Designing a nanobody against a DUF5082 protein

The target is a DUF5082 domain-containing protein from Pseudobutyrivibrio sp. YE44, and the site is a helical surface mixing hydrophobic, polar and charged side chains.

Target sequence: MSEKSDLYDRINQCNSEIATIKTDISSMDGEITICNMKLTSITSYKTDNENYDMSVGDTWRRQLCNMAIVKQKVANQTYSDSITSCEGLITDLQNCISNAWKMVRDLEDEIRRCQDRIAQIEAEEAEAARRAAEAAASAGA

Starting nanobody (VHH): QVQLVESGGGLVQAGGSLRLSCAASGFTISPGVAAWYRQAPGKEREWVAAIDDSGDNTKYADSVKGRFTISRDNAKNTVYLQMNSLKPEDTAVYYCYVDEDGDYWGQGTQVTVSA

Predicted structure:
């Protein structure tokens, strides 16, 4: 197999890998988008829950109010835990995307090295053809 | 009983338009984030667009930005995808997705764009 054939095969492989990585990046961008939309909604729900006033004036109503206050505090902690989980996932996905783009840049550099080597080989072939043509012209002369 | 049903797919020439619908039954979409995904033959499923619970905020994959519009009608319990300036590379099965106290997926609708 020729060196040029091997170089073209490597370029094709790199392009295939780049396409796969870009699909993975798009999928992670989608996940980040959905997580951010959910994070916005959860934050709004937590704020609404915190602003709710459950004050009551009698002893019987006071017991019901105390139970509702406890349920309000449990719900606020659940929202806080969910916010922390969403933020952690977003950070992890952003890091994965950054690493994936680095891999794409490395593959693009490999393609450029292969293309440069192909151009060098073609220049060597053109020079050899020129020298052969000169030799033939001199022999005919 | 709980389901998402996509409709509106079909065959269209390049440059054409289609509008996909996704009707939910057995649950209410209004508190959930909705999205469209697509899967072309031999490729992994990819995210296309997302819309928040109120419908005020939308996001799109770069490959469809400016051509596709996601919307929702919470009163009709339905999500839409308006697809304009369609290209052959948009050919795929399109899936509706809703994240509301669980992951809900439609069965998919085929979109084919001929050159």
């Amino acid at each position: 197999m020729s060196e040029k054939s091997d170089l073209y095969d490597r370029i094709n492989q790199c392009n295939s890998e780049i396409a796969t990585i870009k699909t993975d990046i798009s999928s992670m961008d989608g996940e980040i988008t959905i997580c951010n939309m959910k994070l916005t909604s959860i934050t709004s729900y937590k704020t609404d829950n915190e602003n709710y006033d459950m004050s009551v004036g009698d002893t019987w109503r006071r017991q019901l109010c105390n139970m509702a206050i406890v349920k309000q505090k449990v719900a606020n902690q659940t929202y806080s835990d969910s916010i922390t989980s969403c933020e952690g996932l977003i950070t992890d996905l952003q890091n994965c995307i950054s690493n994936a783009w680095k891999m794409v840049r490395d593959l693009e550099d490999e393609i450029r090295r292969c293309q440069d080597r192909i151009a060098q080989i073609e220049a060597e072939e053109a020079e050899a053809a020129r020298r052969a043509a000169e030799a033939a012209a001199s022999a005919g002369a | 009983q709980v389901q998402l049903v996509e409709s509106g797919g079909g065959l269209v020439q390049a440059g054409g338009s289609l509008r996909l619908s996704c009707a939910a039954s057995g649950f209410t979409i209004s508190p959930g984030v909705a999205a469209w995904y697509r899967q072309a033959p031999g490729k992994e499923r990819e995210w296309v667009a997302a819309i928040d619970d109120s419908g005020d905020n939308t996001k799109y994959a770069d490959s469809v930005k400016g051509r596709f519009t996601i919307s929702r009608d919470n009163a009709k319990n339905t999500v839409y995808l308006q697809m304009n300036s369609l290209k052959p590379e948009d050919t795929a099965v399109y899936y509706c997705y809703v994240d509301e106290d669980g992951d809900y997926w439609g069965q998919g609708t085929q979109v084919t764009v001929s050159a």

All structures and binding changes here are computed rather than measured. Residues are numbered sequentially along each chain, not by an antibody scheme.

Initially, binder V33, Y37 and Y97 gather around target I34, while binder A50, D52 and K59 meet target M37. Binder D53 hydrogen-bonds to target S41, and binder D99 forms a salt bridge with target K38. Each variant is made from the best design so far, called the reference, and compared with it.

1. Problem: Would D52N in CDR2 be a gain or a loss for binding? Solution: Neither is predicted, so the reference stays. Asparagine rests against target M37 as the similarly sized aspartate does, suggesting that the charge matters little.

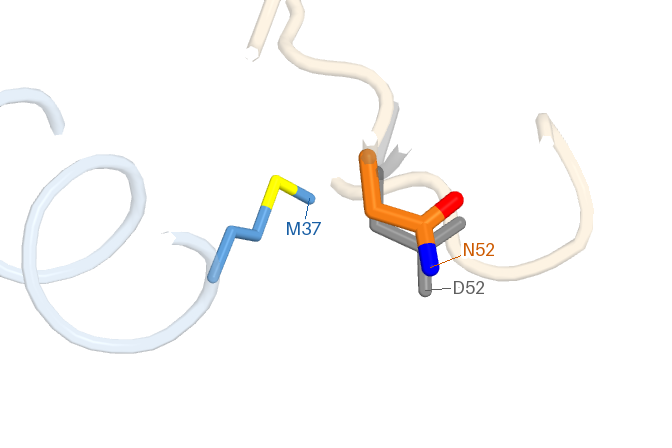
D52N beside target M37, with the old side chain gray, the new one orange and the target blue. In every panel, a dashed line is a polar contact in that particular model; only those that persist from model to model count as bonds in the text.

2. Problem: Is P31F/Y97R/D101I worse at binding than the reference? Solution: No, it is predicted to be better, and becomes the reference. In CDR1, phenylalanine lies against target Y45, which proline only grazed. In CDR3, arginine trades tyrosine's packing on target I34 for a salt bridge with target E31, while position 101 has no steady contact before or after. Binder Y37 gains a hydrogen bond to E31, though binder W47 and K59 lose contact with target T33 and M37, respectively. This variant alone cannot apportion the credit.

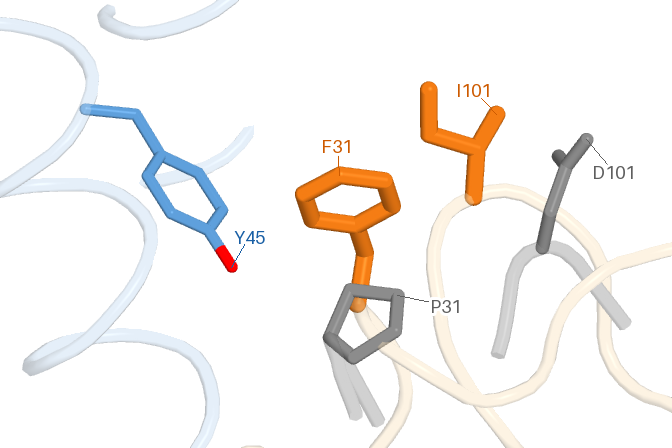
P31F and D101I, with target Y45.

3. Problem: With R97Y, would the binder hold the target more firmly? Solution: No, less firmly in the model, so arginine stays. The restored tyrosine and binder Y37 both regain packing against target I34, but the salt bridge to target E31 goes. That charge pair appears to be worth more than the packing.

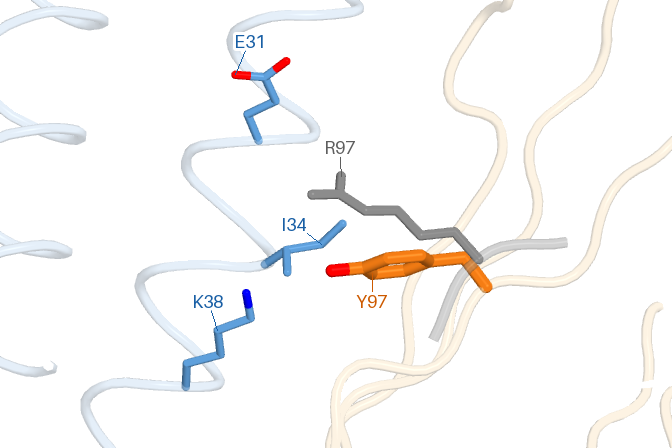
R97Y, with target E31, I34 and K38.

4. Problem: What does R97S do to binding? Solution: It greatly impairs predicted binding, leaving no reliable bound arrangement, and is dropped. Short, neutral serine probably supplies neither arginine's bridge to target E31 nor tyrosine's cover over target I34.

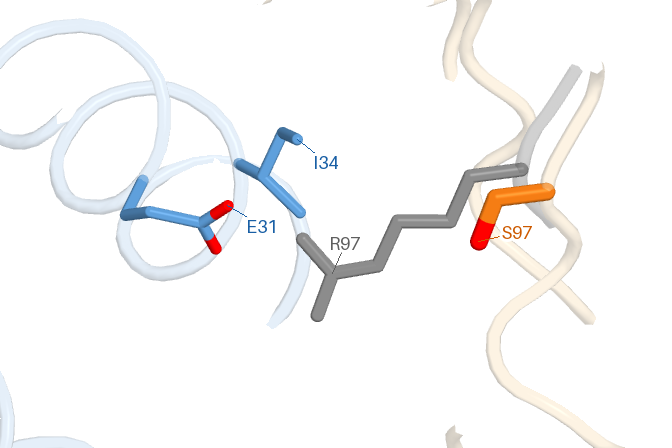
R97S, with target E31 and I34.

5. Problem: Does R97N/D99A improve recognition of the target? Solution: No, predicted recognition worsens sharply, and the reference stands. The replacements remove the CDR3 charges that pair with target E31 and K38, and the binder can no longer be placed with confidence. Their separate costs are unknown.

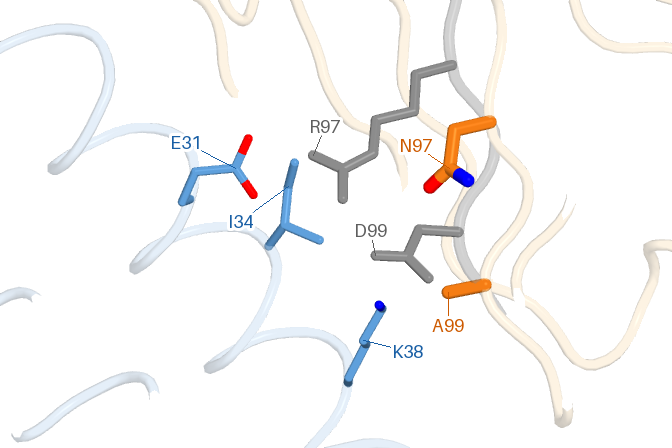
R97N/D99A, with target E31, I34 and K38.

6. Problem: Would D53Y in CDR2 be a gain or a loss? Solution: A large predicted loss, so aspartate stays. It hydrogen-bonds to target S41 and Y45 in the reference, whereas the variant yields no dependable complex. A bulky ring may be unable to fit where the small carboxylate meets those hydroxyls.

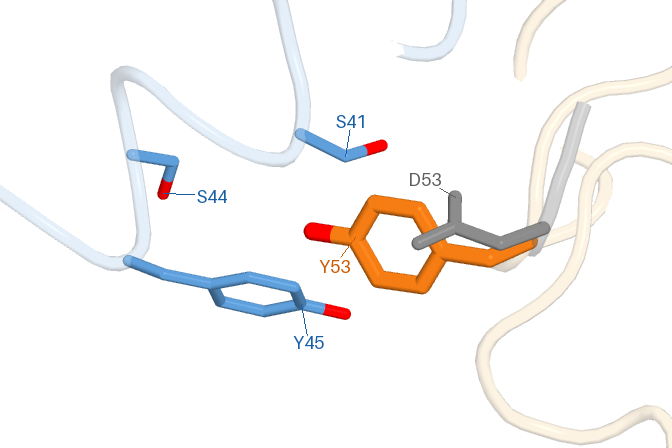
D53Y, with target S41, S44 and Y45.

7. Problem: Is F31L/D52E worse at binding than the reference? Solution: Yes, it is predicted to be far worse, and is set aside. It removes the aromatic ring against target Y45 and lengthens the acid beside target M37. Either could disturb the fit, but there is no trustworthy structure to tell which.

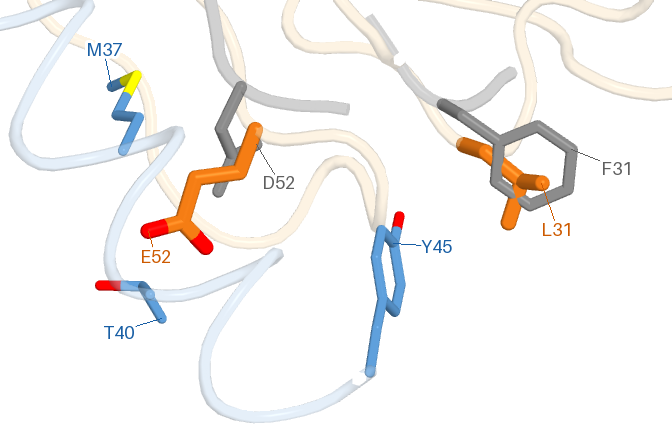
F31L/D52E, with target M37, T40 and Y45.

8. Problem: Would N57L/R97Y give a firmer hold? Solution: No, the predicted hold is much weaker, with no clear binding position, and neither replacement is kept. R97Y alone, which breaks the bridge to target E31, costs less, so N57L seems to add harm. In CDR2, N57 only brushes target M37, so its contacts do not explain why.

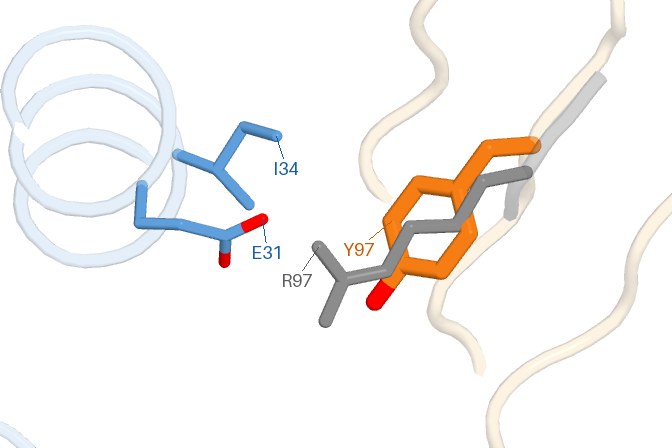
R97Y, with target E31 and I34.

9. Problem: What does E100L in CDR3 do to binding? Solution: It enhances predicted binding and joins the reference. Glutamate hardly reaches target K38, whereas leucine nestles against target K38, I42 and Y45 and makes a backbone hydrogen bond to K38. Binder Y37 also regains contact with target I34. Lysine's hydrocarbon stem, isoleucine and the tyrosine ring plausibly form a greasy patch that suits leucine.

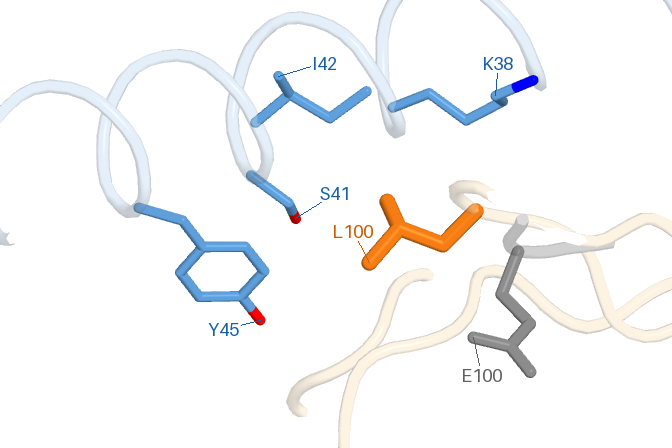
E100L, with target K38, S41, I42 and Y45.

10. Problem: Does K59S in CDR2 improve recognition? Solution: No, predicted recognition is about the same, and lysine stays. Lysine leans on target T33, while serine only skims T33 and M37, and binder Y37 loses its packing against target I34. These contacts seem to contribute little.

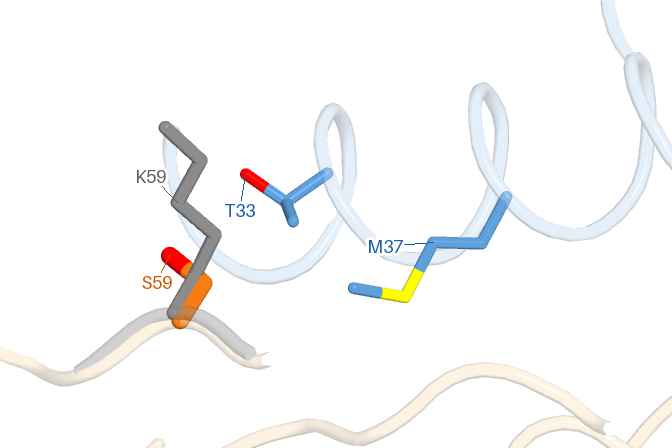
K59S, with target T33 and M37.

11. Problem: Would A35Y in CDR1 be a gain or a loss? Solution: A large predicted loss, so alanine remains. Its methyl group already touches target I34, so tyrosine probably lacks room, although no reliable complex emerges to confirm a clash.

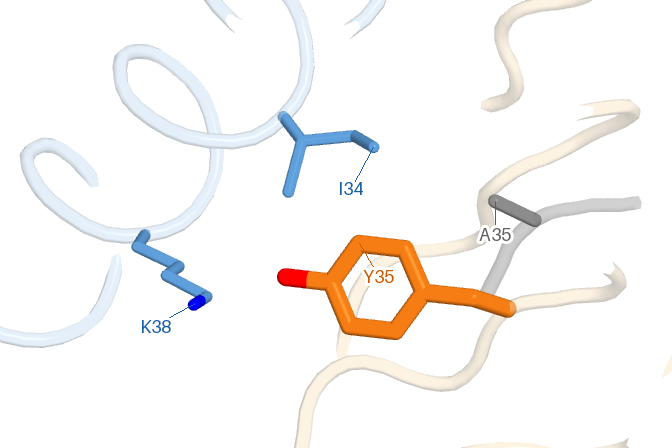
A35Y, with target I34 and K38.

12. Problem: Is K59L/R97N/L100I worse at binding than the reference? Solution: Yes, far worse by prediction, and it is discarded. It alters the side chain on target T33, removes the bridge to target E31 and moves the branch point of the residue against target K38, I42 and Y45. The binder's placement becomes uncertain. Earlier variants make the loss of arginine a likely cause, without clearing the other replacements.

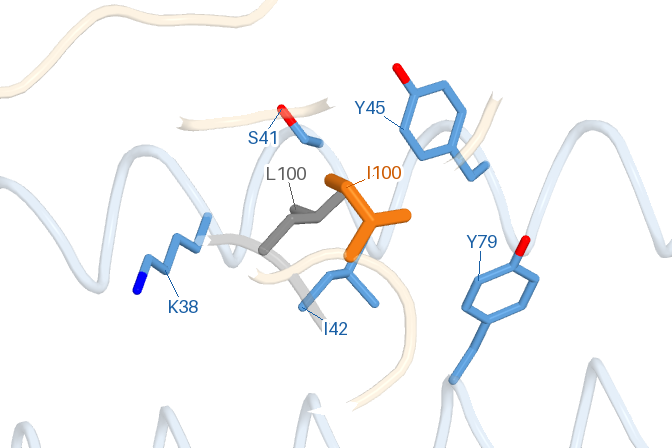
L100I, with target K38, S41, I42, Y45 and Y79.

13. Problem: Would D52N, now alongside F31, R97, L100 and I101, make the binder hold more firmly? Solution: No, about as firmly in the model, and the reference is unchanged. Position 52 keeps its contact with target M37, which binder K59 now also meets. The charge again looks dispensable.

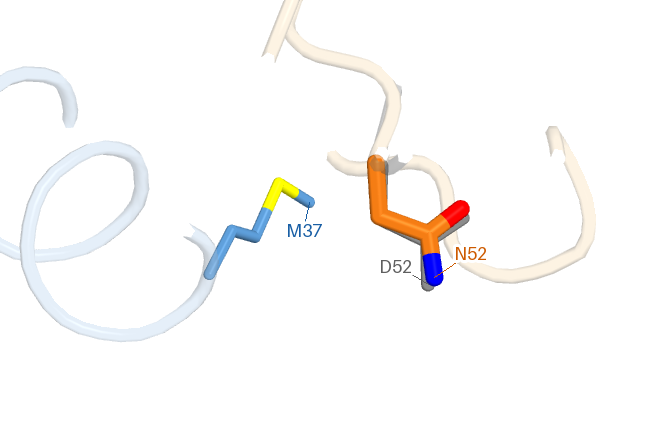
D52N, with target M37.

14. Problem: What does F31N/L100D do to binding? Solution: It impairs predicted binding and is not carried forward. Asparagine scarcely reaches target Y45, where phenylalanine packed, and aspartate reduces leucine's contacts to a glancing one with target K38. Binder Y37 also slips off target I34. Together, these small polar residues seem a poor match for the patch, even with a positive lysine nearby.

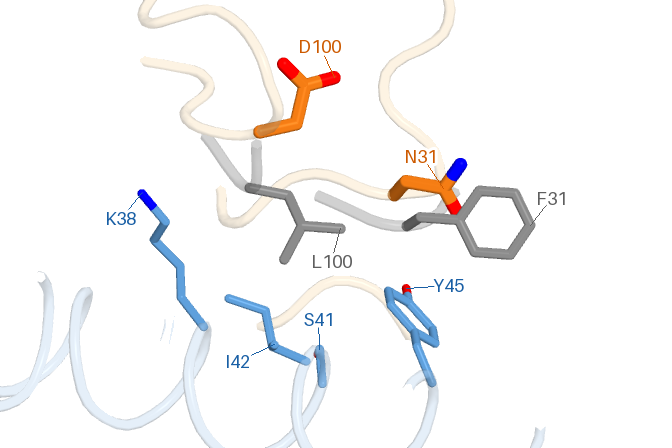
F31N/L100D, with target K38, S41, I42 and Y45.

15. Problem: Does D52W improve recognition? Solution: No, predicted recognition worsens greatly, with no convincing complex, and aspartate stays. Since aspartate and asparagine both sit comfortably against target M37, tryptophan's bulk is the likely obstacle.

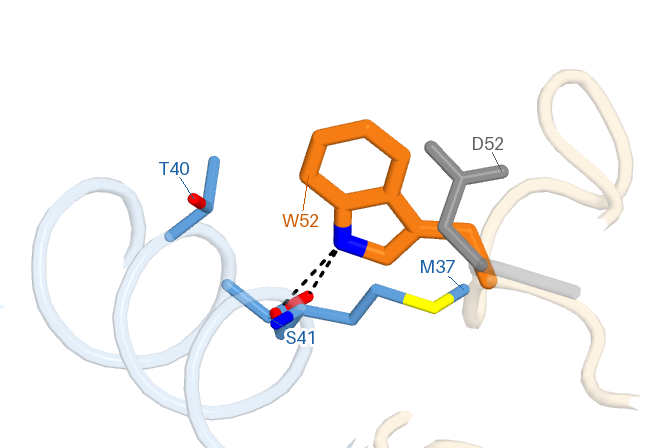
D52W, with target M37, T40 and S41.

16. Problem: Would A50S/I51F in CDR2 be a gain or a loss? Solution: A large predicted loss, and the reference stands. A50 presses against target M37, which I51 only just reaches. Serine adds polarity at a hydrophobic contact and phenylalanine might distort the loop, but the modelled complex is too uncertain to test either idea.

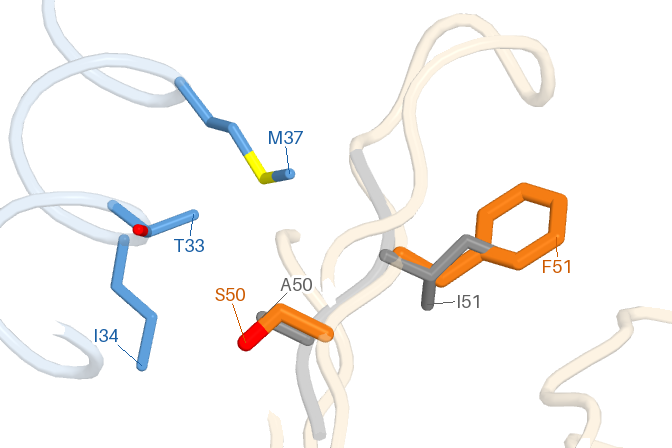
A50S/I51F, with target T33, I34 and M37.

17. Problem: Is S30E/D99G worse at binding than the reference? Solution: No, it is predicted to be better, and becomes the reference. Position 30 in CDR1 has no steady target contact either way. Glycine gives up aspartate's packing and salt bridge with target K38, but binder R97 now lies against target I34 and binder I101 against target I42. R97 also comes near the like charge of K38. Glycine may let CDR3 settle closer, though neither replacement is tested alone and the contacts only partly explain the gain.

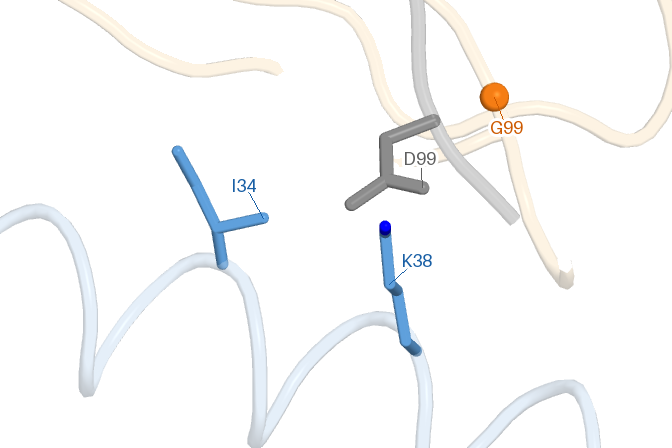
D99G, with target I34 and K38.

The best design overall carries S30E/P31F/Y97R/D99G/E100L/D101I. It is predicted to bind far better than the start, with moderate confidence in its interface.

Final sequence: QVQLVESGGGLVQAGGSLRLSCAASGFTIEFGVAAWYRQAPGKEREWVAAIDDSGDNTKYADSVKGRFTISRDNAKNTVYLQMNSLKPEDTAVYYCRVGLIGDYWGQGTQVTVSA

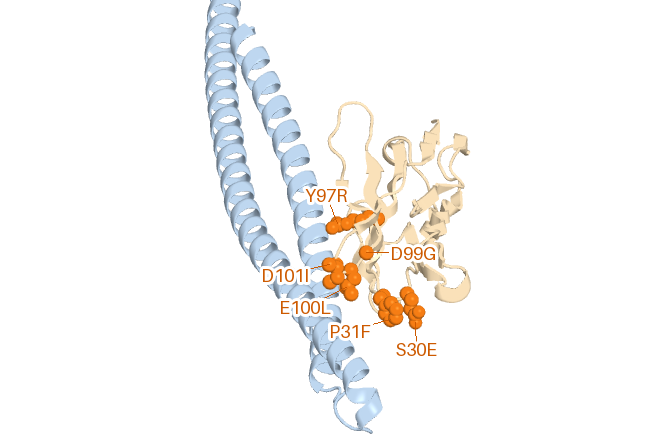
The final complex, with the target pale blue, the binder pale orange and the side chains that differ from the start as orange spheres.

The predictions favor a binder with arginine at 97 to pair with target E31, leucine at 100 to cover target K38, I42 and Y45, and aspartate at 53 to hydrogen-bond with target S41 and Y45. Binder F31 against target Y45, I101 against target I42 and Y79, and the E30/G99 pair belong to the favored design, but their support comes only from combined replacements. A salt bridge from position 99 is not essential, and in the final model target K38 pairs with binder D103.

Near target I34 and M37, the predictions favor compact binder residues: alanine at 35, probably alanine at 50, and aspartate or asparagine at 52, while 59 accepts lysine or serine. They disfavor large aromatics at 35, 52 or 53, small polar residues at 31 and 100 together, and every tested departure from arginine at 97.